The target was a GFA family protein from Ciceribacter, and the sequence used may represent just one domain of it.

Target sequence: MPSNDELPQERRLRGGCMCEAVTYEVADNFLYAINCHCSKCRRTTGSAFKPIAGVAVEDFEVTAGTDNLFRHGDPDGIHDMHCRTCGSLVYSWIAERGTVKVHVPMGTLMDAPSIRPAMHIFVGSKAPWFEITDDLPQYVSFPP

The binder was a nanobody (VHH) of 112 residues. Both chains are numbered sequentially as shown, without an antibody numbering scheme.

Starting binder: EVQLVESGGGLVQAGGSLRLSCVASGIRGGLYFAAWYRQPPGNERDWVATIFFDDTRYADSVKGRFTVSRDNAKNTLYLQMNSLEPEDTATYYCWDFLNQIWGQGTLVTVSS

The two are predicted to dock like this:
């Protein structure tokens, strides 16, 4: 079996919406993290970009306020889950090719994750009032 | 340590088919953001195909002939190459966008 001594410990990170009516826990075992500058991500968050951390569904659990979630999008596919009370985007459900992943907007994490974003995507739609100052790869849409 | 190992290359006649594999080890969550590149003898590496989330994209020179796919359970990226032409002769490399690493390459030679 592969060793876990070079991986983050299996600590649980807390997160939730602004009003804390909806809370979750997630294992600090993310698959990827990216910054998305597409217009949908900017508009749904009200931000210059959406910092997305992807995680296996088995590693993510809503711990309170399940009945306070509002779904936007395809219930059988890709959809966003918002807090009905405060509006925060809490997580997105990504169903594809027979698998499910959860996208956590990294701003909803209350504990610091070990992963950091690896790239900027959809910078062709980047907010003109925001400047990227890191050295991460930037892609107009997806990498070629 | 993260490593990518390509295999499946070889000598094939024009019009033939090959399937390349890129097996990843030490990677969390499979090859969600990955690509195939190729380097013809004496030339630079050229982009061939990308898989990114559920989206696939192809260089014009291979559209309709090559198909990229992924098996997350096996941490493996595939390149199915059909209707091969002598111009497809190259060393084929797997690239992982997340970790920004290359595999060692597998040689494909297409004879006329």
């Amino acid at each position: 079996m592969p060793s876990n001594d070079e991986l983050p410990q299996e600590r649980r990170l807390r997160g939730g919406c602004m009003c804390e009516a909806v809370t979750y826990e997630v294992a600090d075992n993310f698959l990827y993290a990216i910054n998305c500058h597409c217009s949908k991500c900017r508009r749904t968050t009200g931000s210059a970009f959406k910092p997305i951390a992807g995680v296996a569904v088995e590693d993510f659990e809503v711990t309170a306020g399940t009945d306070n979630l509002f779904r936007h999008g395809d219930p059988d596919g890709i959809h966003d889950m918002h807090c009905r009370t405060c509006g925060s985007l809490v997580y997105s459900w990504i169903a594809e090719r027979g698998t499910v992943k959860v996208h956590v907007p990294m701003g909803t994490l209350m504990d610091a994750p070990s992963i950091r974003p690896a790239m900027h995507i959809f910078v062709g739609s980047k907010a003109p009032w925001f400047e990227i100052t890191d050295d991460l790869p930037q892609y107009v849409s997806f990498p070629p | 340590e993260v490593q990518l190992v390509e295999s499946g290359g070889g000598l094939v006649q024009a019009g033939g088919s090959l399937r390349l594999s890129c097996v990843a080890s030490g990677i969390r969550g499979g090859l969600y953001f990955a690509a195939w590149y190729r380097q013809p003898p004496g030339n630079e590496r050229d982009w061939v195909a990308t898989i990114f989330f559920d989206d696939t994209r192809y260089a014009d020179s291979v559209k309709g002939r090559f198909t990229v796919s992924r098996d997350n359970a096996k941490n493996t990226l595939y390149l199915q190459m059909n209707s091969l032409e002598p111009e497809d002769t190259a060393t084929y490399y797997c690239w992982d966008f997340l970790n920004q690493i290359w595999g060692q390459g597998t040689l494909v030679t297409v004879s006329s």

The site combined strands and loops. The target's strands offered the largely hydrophobic Leu31, Tyr32 and Ile34, along with the charged Glu96 and Lys101. Its loops supplied Met119 and a C-terminal stretch rich in rings, including Pro137, Tyr139, Phe142, Pro143 and Pro144. Every structure and outcome here was computed, and nothing was measured.

At the start, the binder's CDR1 loop lay against target Leu31 and Tyr32, CDR2 reached from the strands to the target's tail, and CDR3 touched both the tail and target Tyr32. Each new design was made from, and compared with, the working design, meaning the best so far. Below, residues belong to the binder unless marked as the target's.

The binder with G29S+F52Y was expected to bind about as avidly as the starting design. In CDR1, Ser29 added a hydrogen bond to the backbone of target Leu31. In CDR2, Tyr52 kept target Phe142 but lost target Met119, Ile121 and Pro143, while Asp54 and Asp55 gained salt bridges. Gains and losses may have cancelled, and neither replacement was kept.

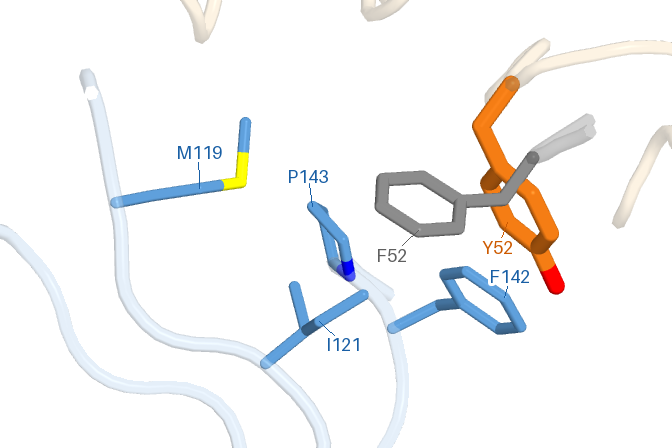
F52Y is shown with the old side chain in gray, the new one in orange, and target Met119, Ile121, Phe142 and Pro143 in blue. Throughout, dashed lines are the polar contacts of just the one model drawn; the text follows the consensus of the predictions, so the two can differ.

The model suggested that R28H+F52L left affinity lower than before. Position 28 in CDR1 only grazed the target with either side chain. The smaller Leu52 retained target Phe142 and Pro143 but no longer reached target Met119 and Ile121, and Phe53 lost target Ile34. Thinner packing in this setting may explain the decline, and the pair was dropped.

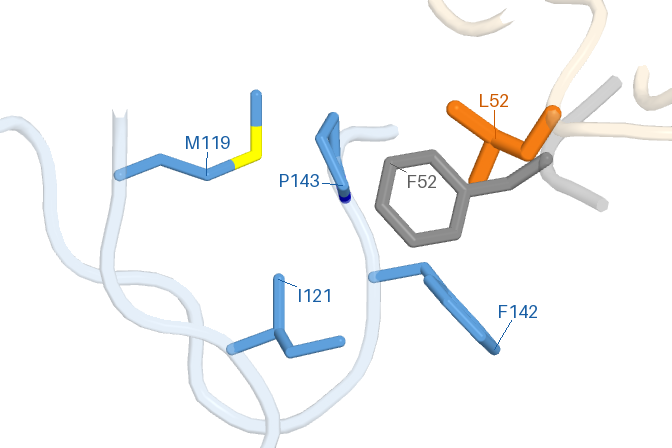
F52L is shown with target Met119, Ile121, Phe142 and Pro143.

Once F33E+Q100F was made, the predicted interaction was severely undermined. Phe33 in CDR1 had rested against target Tyr32, and Gln100 in CDR3 against target Pro137. The new design could not be placed reliably. Putting a carboxylate in a hydrophobic spot was a plausible cause, though Q100F may have contributed.

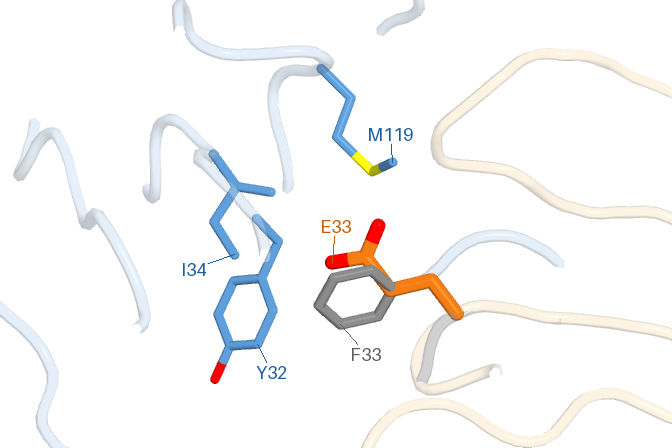
F33E is laid onto the earlier design's pose beside target Tyr32, Ile34 and Met119.

The modelled complex with F97H+Q100H was likely looser than with the working design. These CDR3 positions had covered target Tyr139, Pro143 and Pro137. Polar histidines may suit those rings poorly, but the binder's placement was too uncertain to tell.

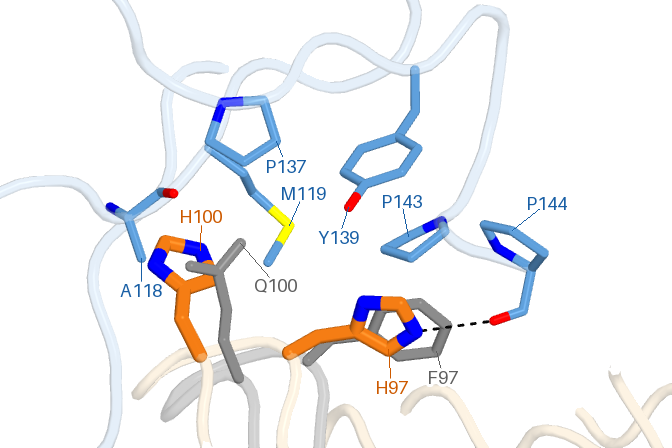
F97H+Q100H is shown near target Pro137, Tyr139, Pro143 and Pro144.

For F53L+D55M, the prediction flagged an affinity gain. In CDR2, Leu53 kept target Tyr32 while giving up the phenylalanine's contacts with target Ile34, His103 and Phe142. Met55 settled against target Phe142, which Asp55 had only brushed, and Arg57 gained a hydrogen bond to target Ser141. Trading a charge for a nonpolar chain beside an aromatic ring may have helped. This became the working design.

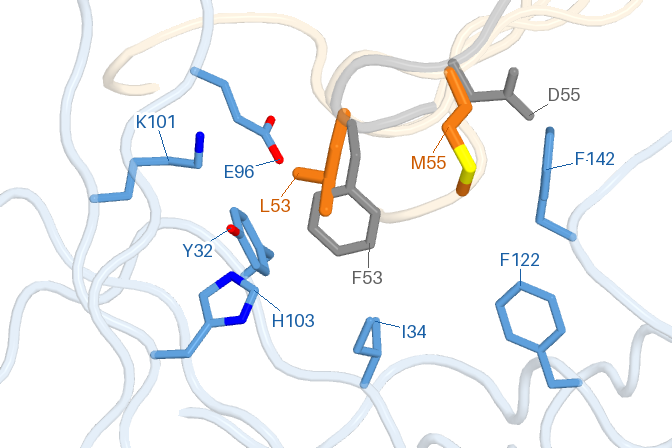
F53L+D55M is shown with target Tyr32, Ile34, His103 and Phe142.

The binder with L53G+F97L was expected to bind far less avidly than the working design. Glycine left position 53 with no side chain to meet target Tyr32, and may have loosened CDR2. Leu97 kept target Pro143 but lost target Tyr139. With packing reduced in both loops, neither replacement could be blamed alone.

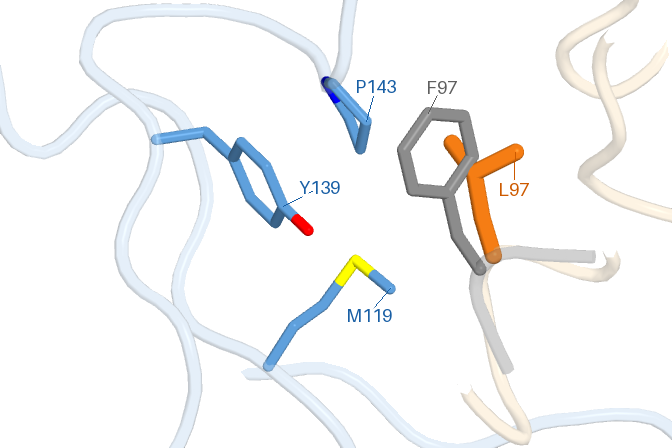
F97L is shown with target Met119, Tyr139 and Pro143.

The model suggested that T50W+R57W left affinity about where it was. Both CDR2 tryptophans lay against target Phe142 and a neighboring proline, but the hydrogen bonds from Thr50 to the target Pro144 backbone and from Arg57 to target Ser141 disappeared. The larger rings seemed only to make up for what was lost, and they were not kept.

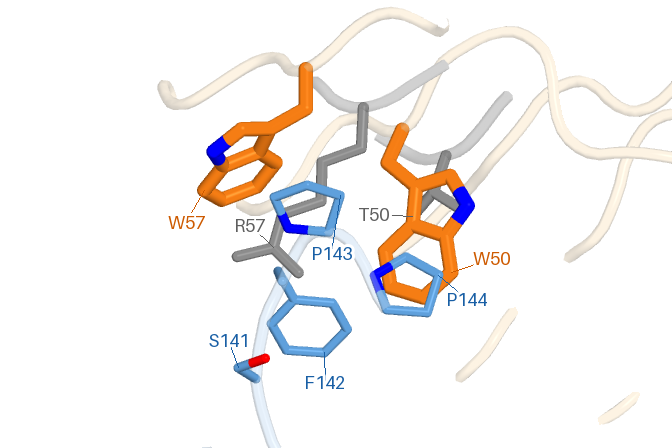
T50W+R57W is shown with target Ser141, Phe142, Pro143 and Pro144.

Once F52L+R57Y was made, the predicted interaction was strengthened. Leu52 exchanged target Ile121 for target Phe122 and stayed against target Phe142. Tyr57 also met that ring, though without arginine's hydrogen bond to target Ser141. F52L had earlier been part of a losing pair, so the gain may have come from tyrosine's aromatic contact or from leucine's changed surroundings. Both replacements were carried forward.

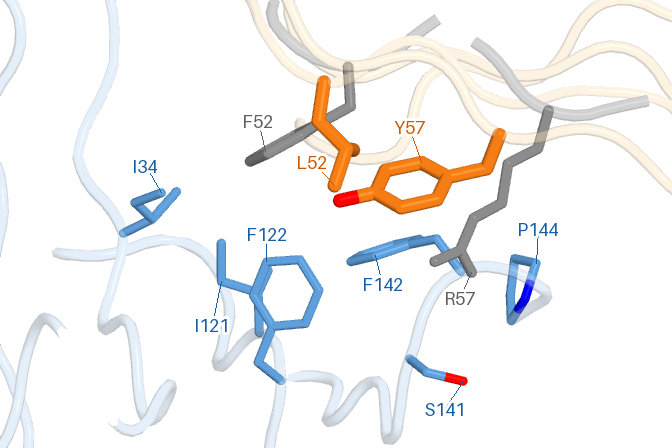
F52L+R57Y is shown with target Ile121, Phe122, Ser141 and Phe142.

The modelled complex with Y32R+L98K was likely far looser than with the working design. The binder's Tyr32 had touched target Leu31, Tyr32 and Lys101, while Leu98 in CDR3 had met target Tyr32 and Met119. No dependable arrangement emerged. Positive charges probably suited this largely hydrophobic patch poorly, especially near a target lysine.

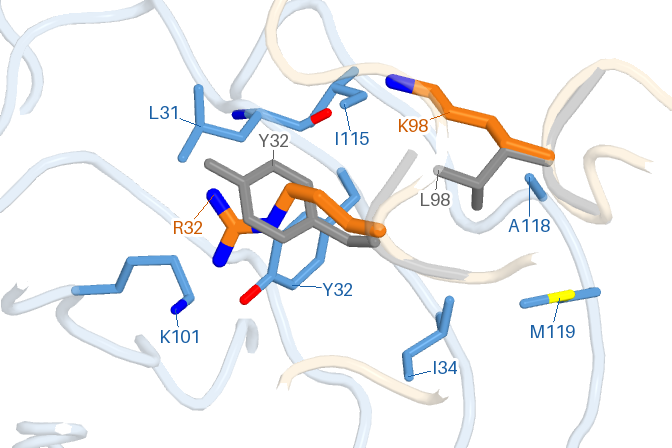
Y32R+L98K is laid onto the earlier design's pose beside target Leu31, Tyr32, Lys101 and Met119.

For G29S+D54G+F97L, the prediction flagged a gain in affinity. Ser29 again turned a glancing contact into a hydrogen bond with the target Leu31 backbone. Asp54 had sat near the like charge of target Glu96, whereas Gly54 offered that residue a backbone hydrogen bond. Leu97 lost target Met119 and Pro144, kept target Tyr139 and Phe142, and bonded to that tyrosine through its backbone. Framework Asn72 also gained a hydrogen bond to target Thr99. Relief of repulsion and the new bonds plausibly acted together, and all three replacements entered the working design.

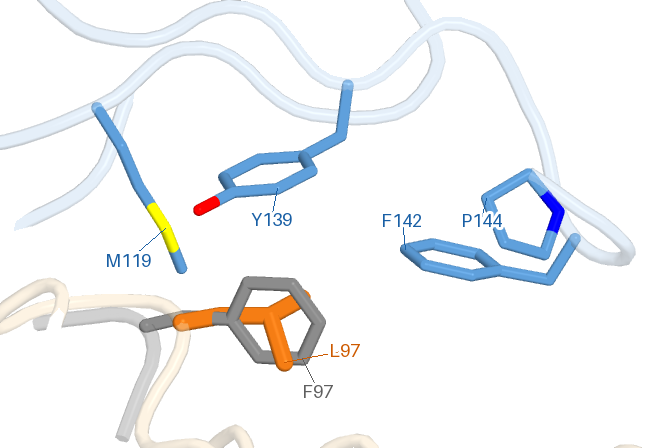
F97L is shown with target Met119, Tyr139, Phe142 and Pro144.

The binder with M55N+Q100G was expected to bind less avidly than the working design. Met55 had by now come to rest on target Phe122, and Gln100 lay on target Pro137. Neither shorter residue held a lasting contact. Losing methionine's nonpolar surface may have mattered, though the pair did not isolate it.

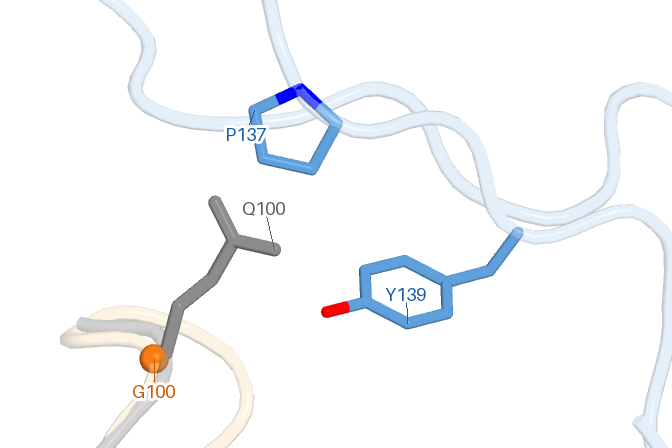
Q100G is shown with target Pro137 and Tyr139.

The model suggested that A34M+Y57Q left affinity lower than before. Position 34 in CDR1 made no consistent target contact in either form. Gln57 still met target Phe142 and added target Ser141, but had no ring to offer. The binder's Tyr32 also lost target Leu31 and Tyr32, so the bulkier Met34 may have disturbed CDR1 indirectly.

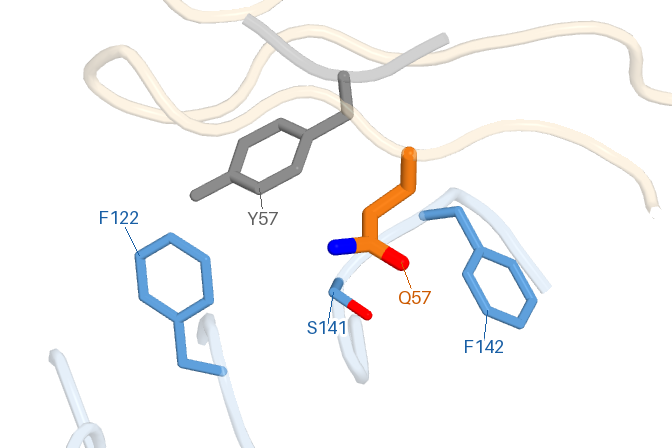
Y57Q is shown with target Phe122, Ser141 and Phe142.

Once F33Y+T50S was made, the predicted interaction was greatly weakened. Phe33 had nestled among target Tyr32, Ile34 and Met119, and Thr50 had touched target Phe142. Adding a hydroxyl to one and removing a methyl from the other left no trustworthy placement. A buried hydroxyl without a partner is costly, which offered one possible explanation.

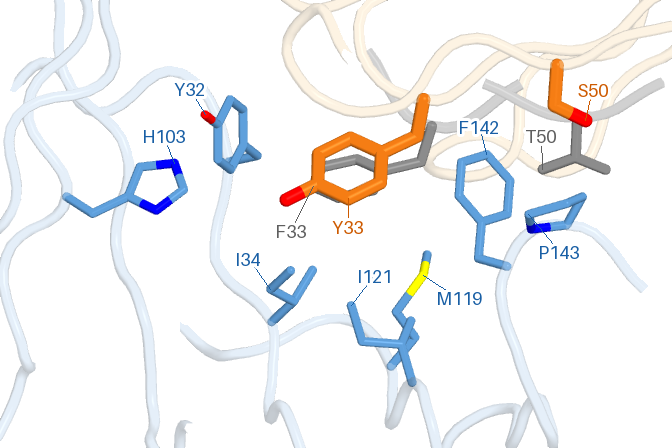
F33Y+T50S is shown with target Tyr32, Ile34, Met119 and Phe142.

The modelled complex with L97F+Q100N was likely about as tight as with the working design. Phe97 regained target Met119 and Pro144 but gave up target Phe142 and the backbone hydrogen bond to target Tyr139. Asn100 fell away from target Pro137. Position 97 thus seemed to accept either hydrophobic residue, and the proline contact looked dispensable here. The working design stayed unchanged.

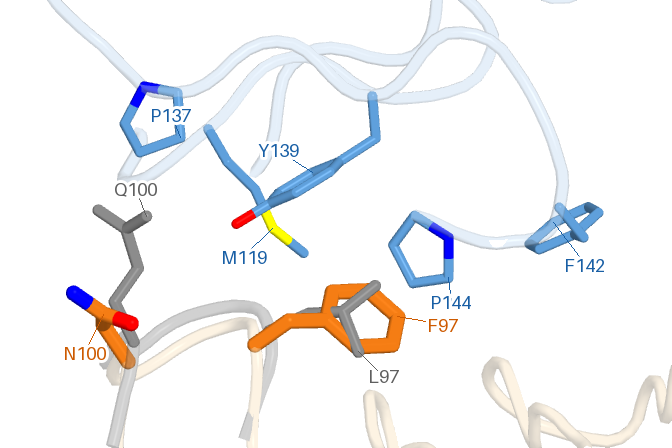
L97F+Q100N is shown with target Met119, Pro137, Tyr139, Phe142 and Pro144.

For R28T+S29T+F33Y, the prediction flagged a large affinity loss. Arg28 had been hydrogen bonded to target Asn29, and Ser29 to the target Leu31 backbone. The new design's contacts could not be read with confidence. A second steep decline involving F33Y cast suspicion on a hydroxyl beside target Ile34 and Met119, although that replacement was never made alone.

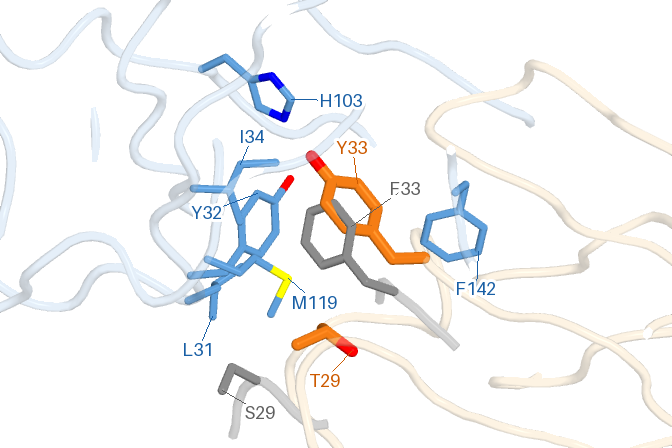
S29T+F33Y is shown with target Leu31, Tyr32, Ile34 and Met119.

The binder with A34M+Y57Q+L97F was expected to bind less avidly than the working design. Met34 again found no stable target partner, Gln57 bonded to the target Phe142 backbone, and Phe97 traded its backbone hydrogen bond for wider packing. Arg28 and Asn72 lost hydrogen bonds, and the binder's Tyr32 again left target Leu31. Phenylalanine at 97 evidently did not rescue A34M+Y57Q.

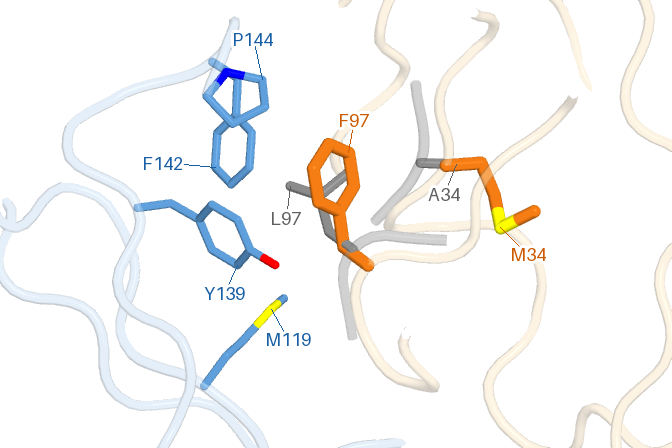
A34M+L97F is shown with target Met119, Tyr139, Phe142 and Pro144.

The model suggested that L53I+Y57S+L98F left affinity far lower than before. Ile53 added target His103 to its predecessor's contacts, Phe98 added target Ile34, and Ser57 still touched target Phe142. Arg28 lost its bond to the target Asn29 backbone, but the contacts did not explain so large a fall.

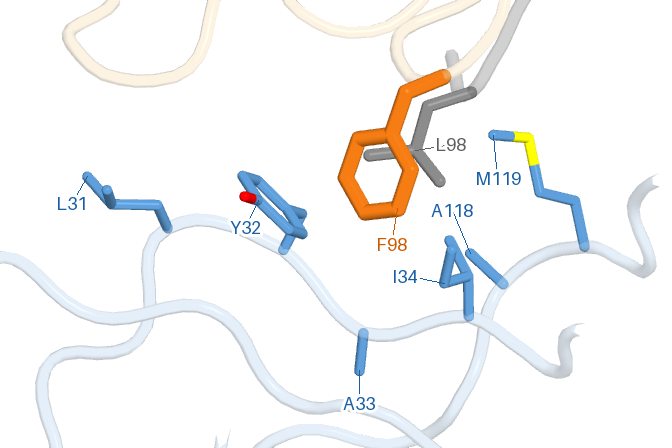
L98F is shown with target Tyr32, Ile34, Ala118 and Met119.

Once F33I+L97V was made, the predicted interaction was undermined. Ile33 kept target Ile34 and reached target Phe142, but lost target Tyr32 and Met119. Val97 stayed on target Tyr139 without the backbone hydrogen bond and exchanged target Phe142 for target Pro144. These smaller, beta-branched side chains may have filled their spaces less well, and they were not kept.

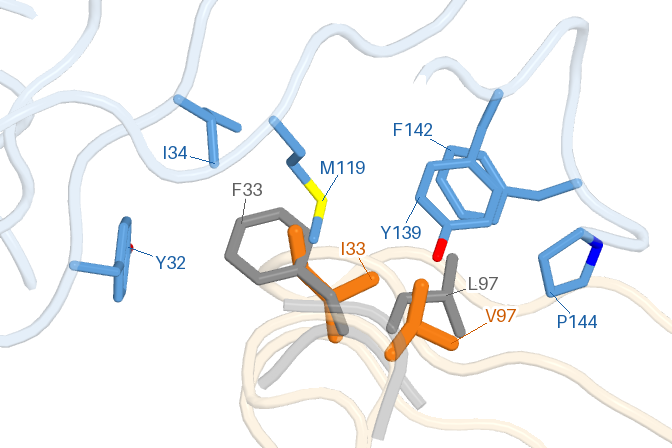
F33I+L97V is shown with target Tyr32, Ile34, Met119, Tyr139, Phe142 and Pro144.

The best design overall carried G29S+F52L+F53L+D54G+D55M+R57Y+F97L. It was predicted to bind far better than the start, with moderate confidence in the modelled interface.

Final binder: EVQLVESGGGLVQAGGSLRLSCVASGIRSGLYFAAWYRQPPGNERDWVATILLGMTYYADSVKGRFTVSRDNAKNTLYLQMNSLEPEDTATYYCWDLLNQIWGQGTLVTVSS

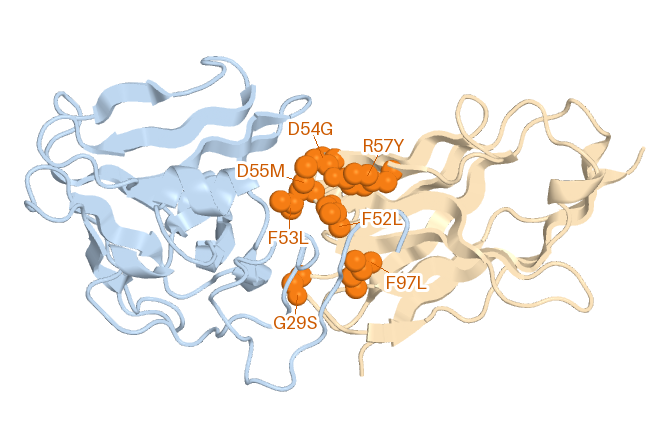
The final complex is shown with the target in pale blue, the binder in pale orange, and side chains that differ from the start as orange spheres.

The predictions favored a hydrophobic center, with binder Tyr32, Phe33, Leu53 and Leu98 gathered around target Tyr32, and Phe33 also reaching target Ile34 and Met119. Beside it, they favored nonpolar Leu52 and Met55 against target Phe122, an aromatic residue at 57 against target Phe142, and leucine or phenylalanine at 97 against target Tyr139. Thr50 and framework Trp47 completed the hold on the target's tail. At the edges, the preferred contacts were hydrogen bonds, from Arg28 to target Asn29, Ser29 to target Leu31, and the Gly54 backbone to target Glu96.

Because replacements always came in groups, these preferences remain inferences. On that footing, the predictions argued against charges at binder positions 32, 33 and 98, an acid facing target Glu96, and even conservative departures from Phe33. They also disfavored designs with glycine at 53, smaller polar residues at 55 or 57, or methionine at 34. Extra bulk or extra contacts did not reliably improve predicted binding, which appeared to depend more on side chains that fitted the hydrophobic surface while leaving the surrounding hydrogen bonds intact.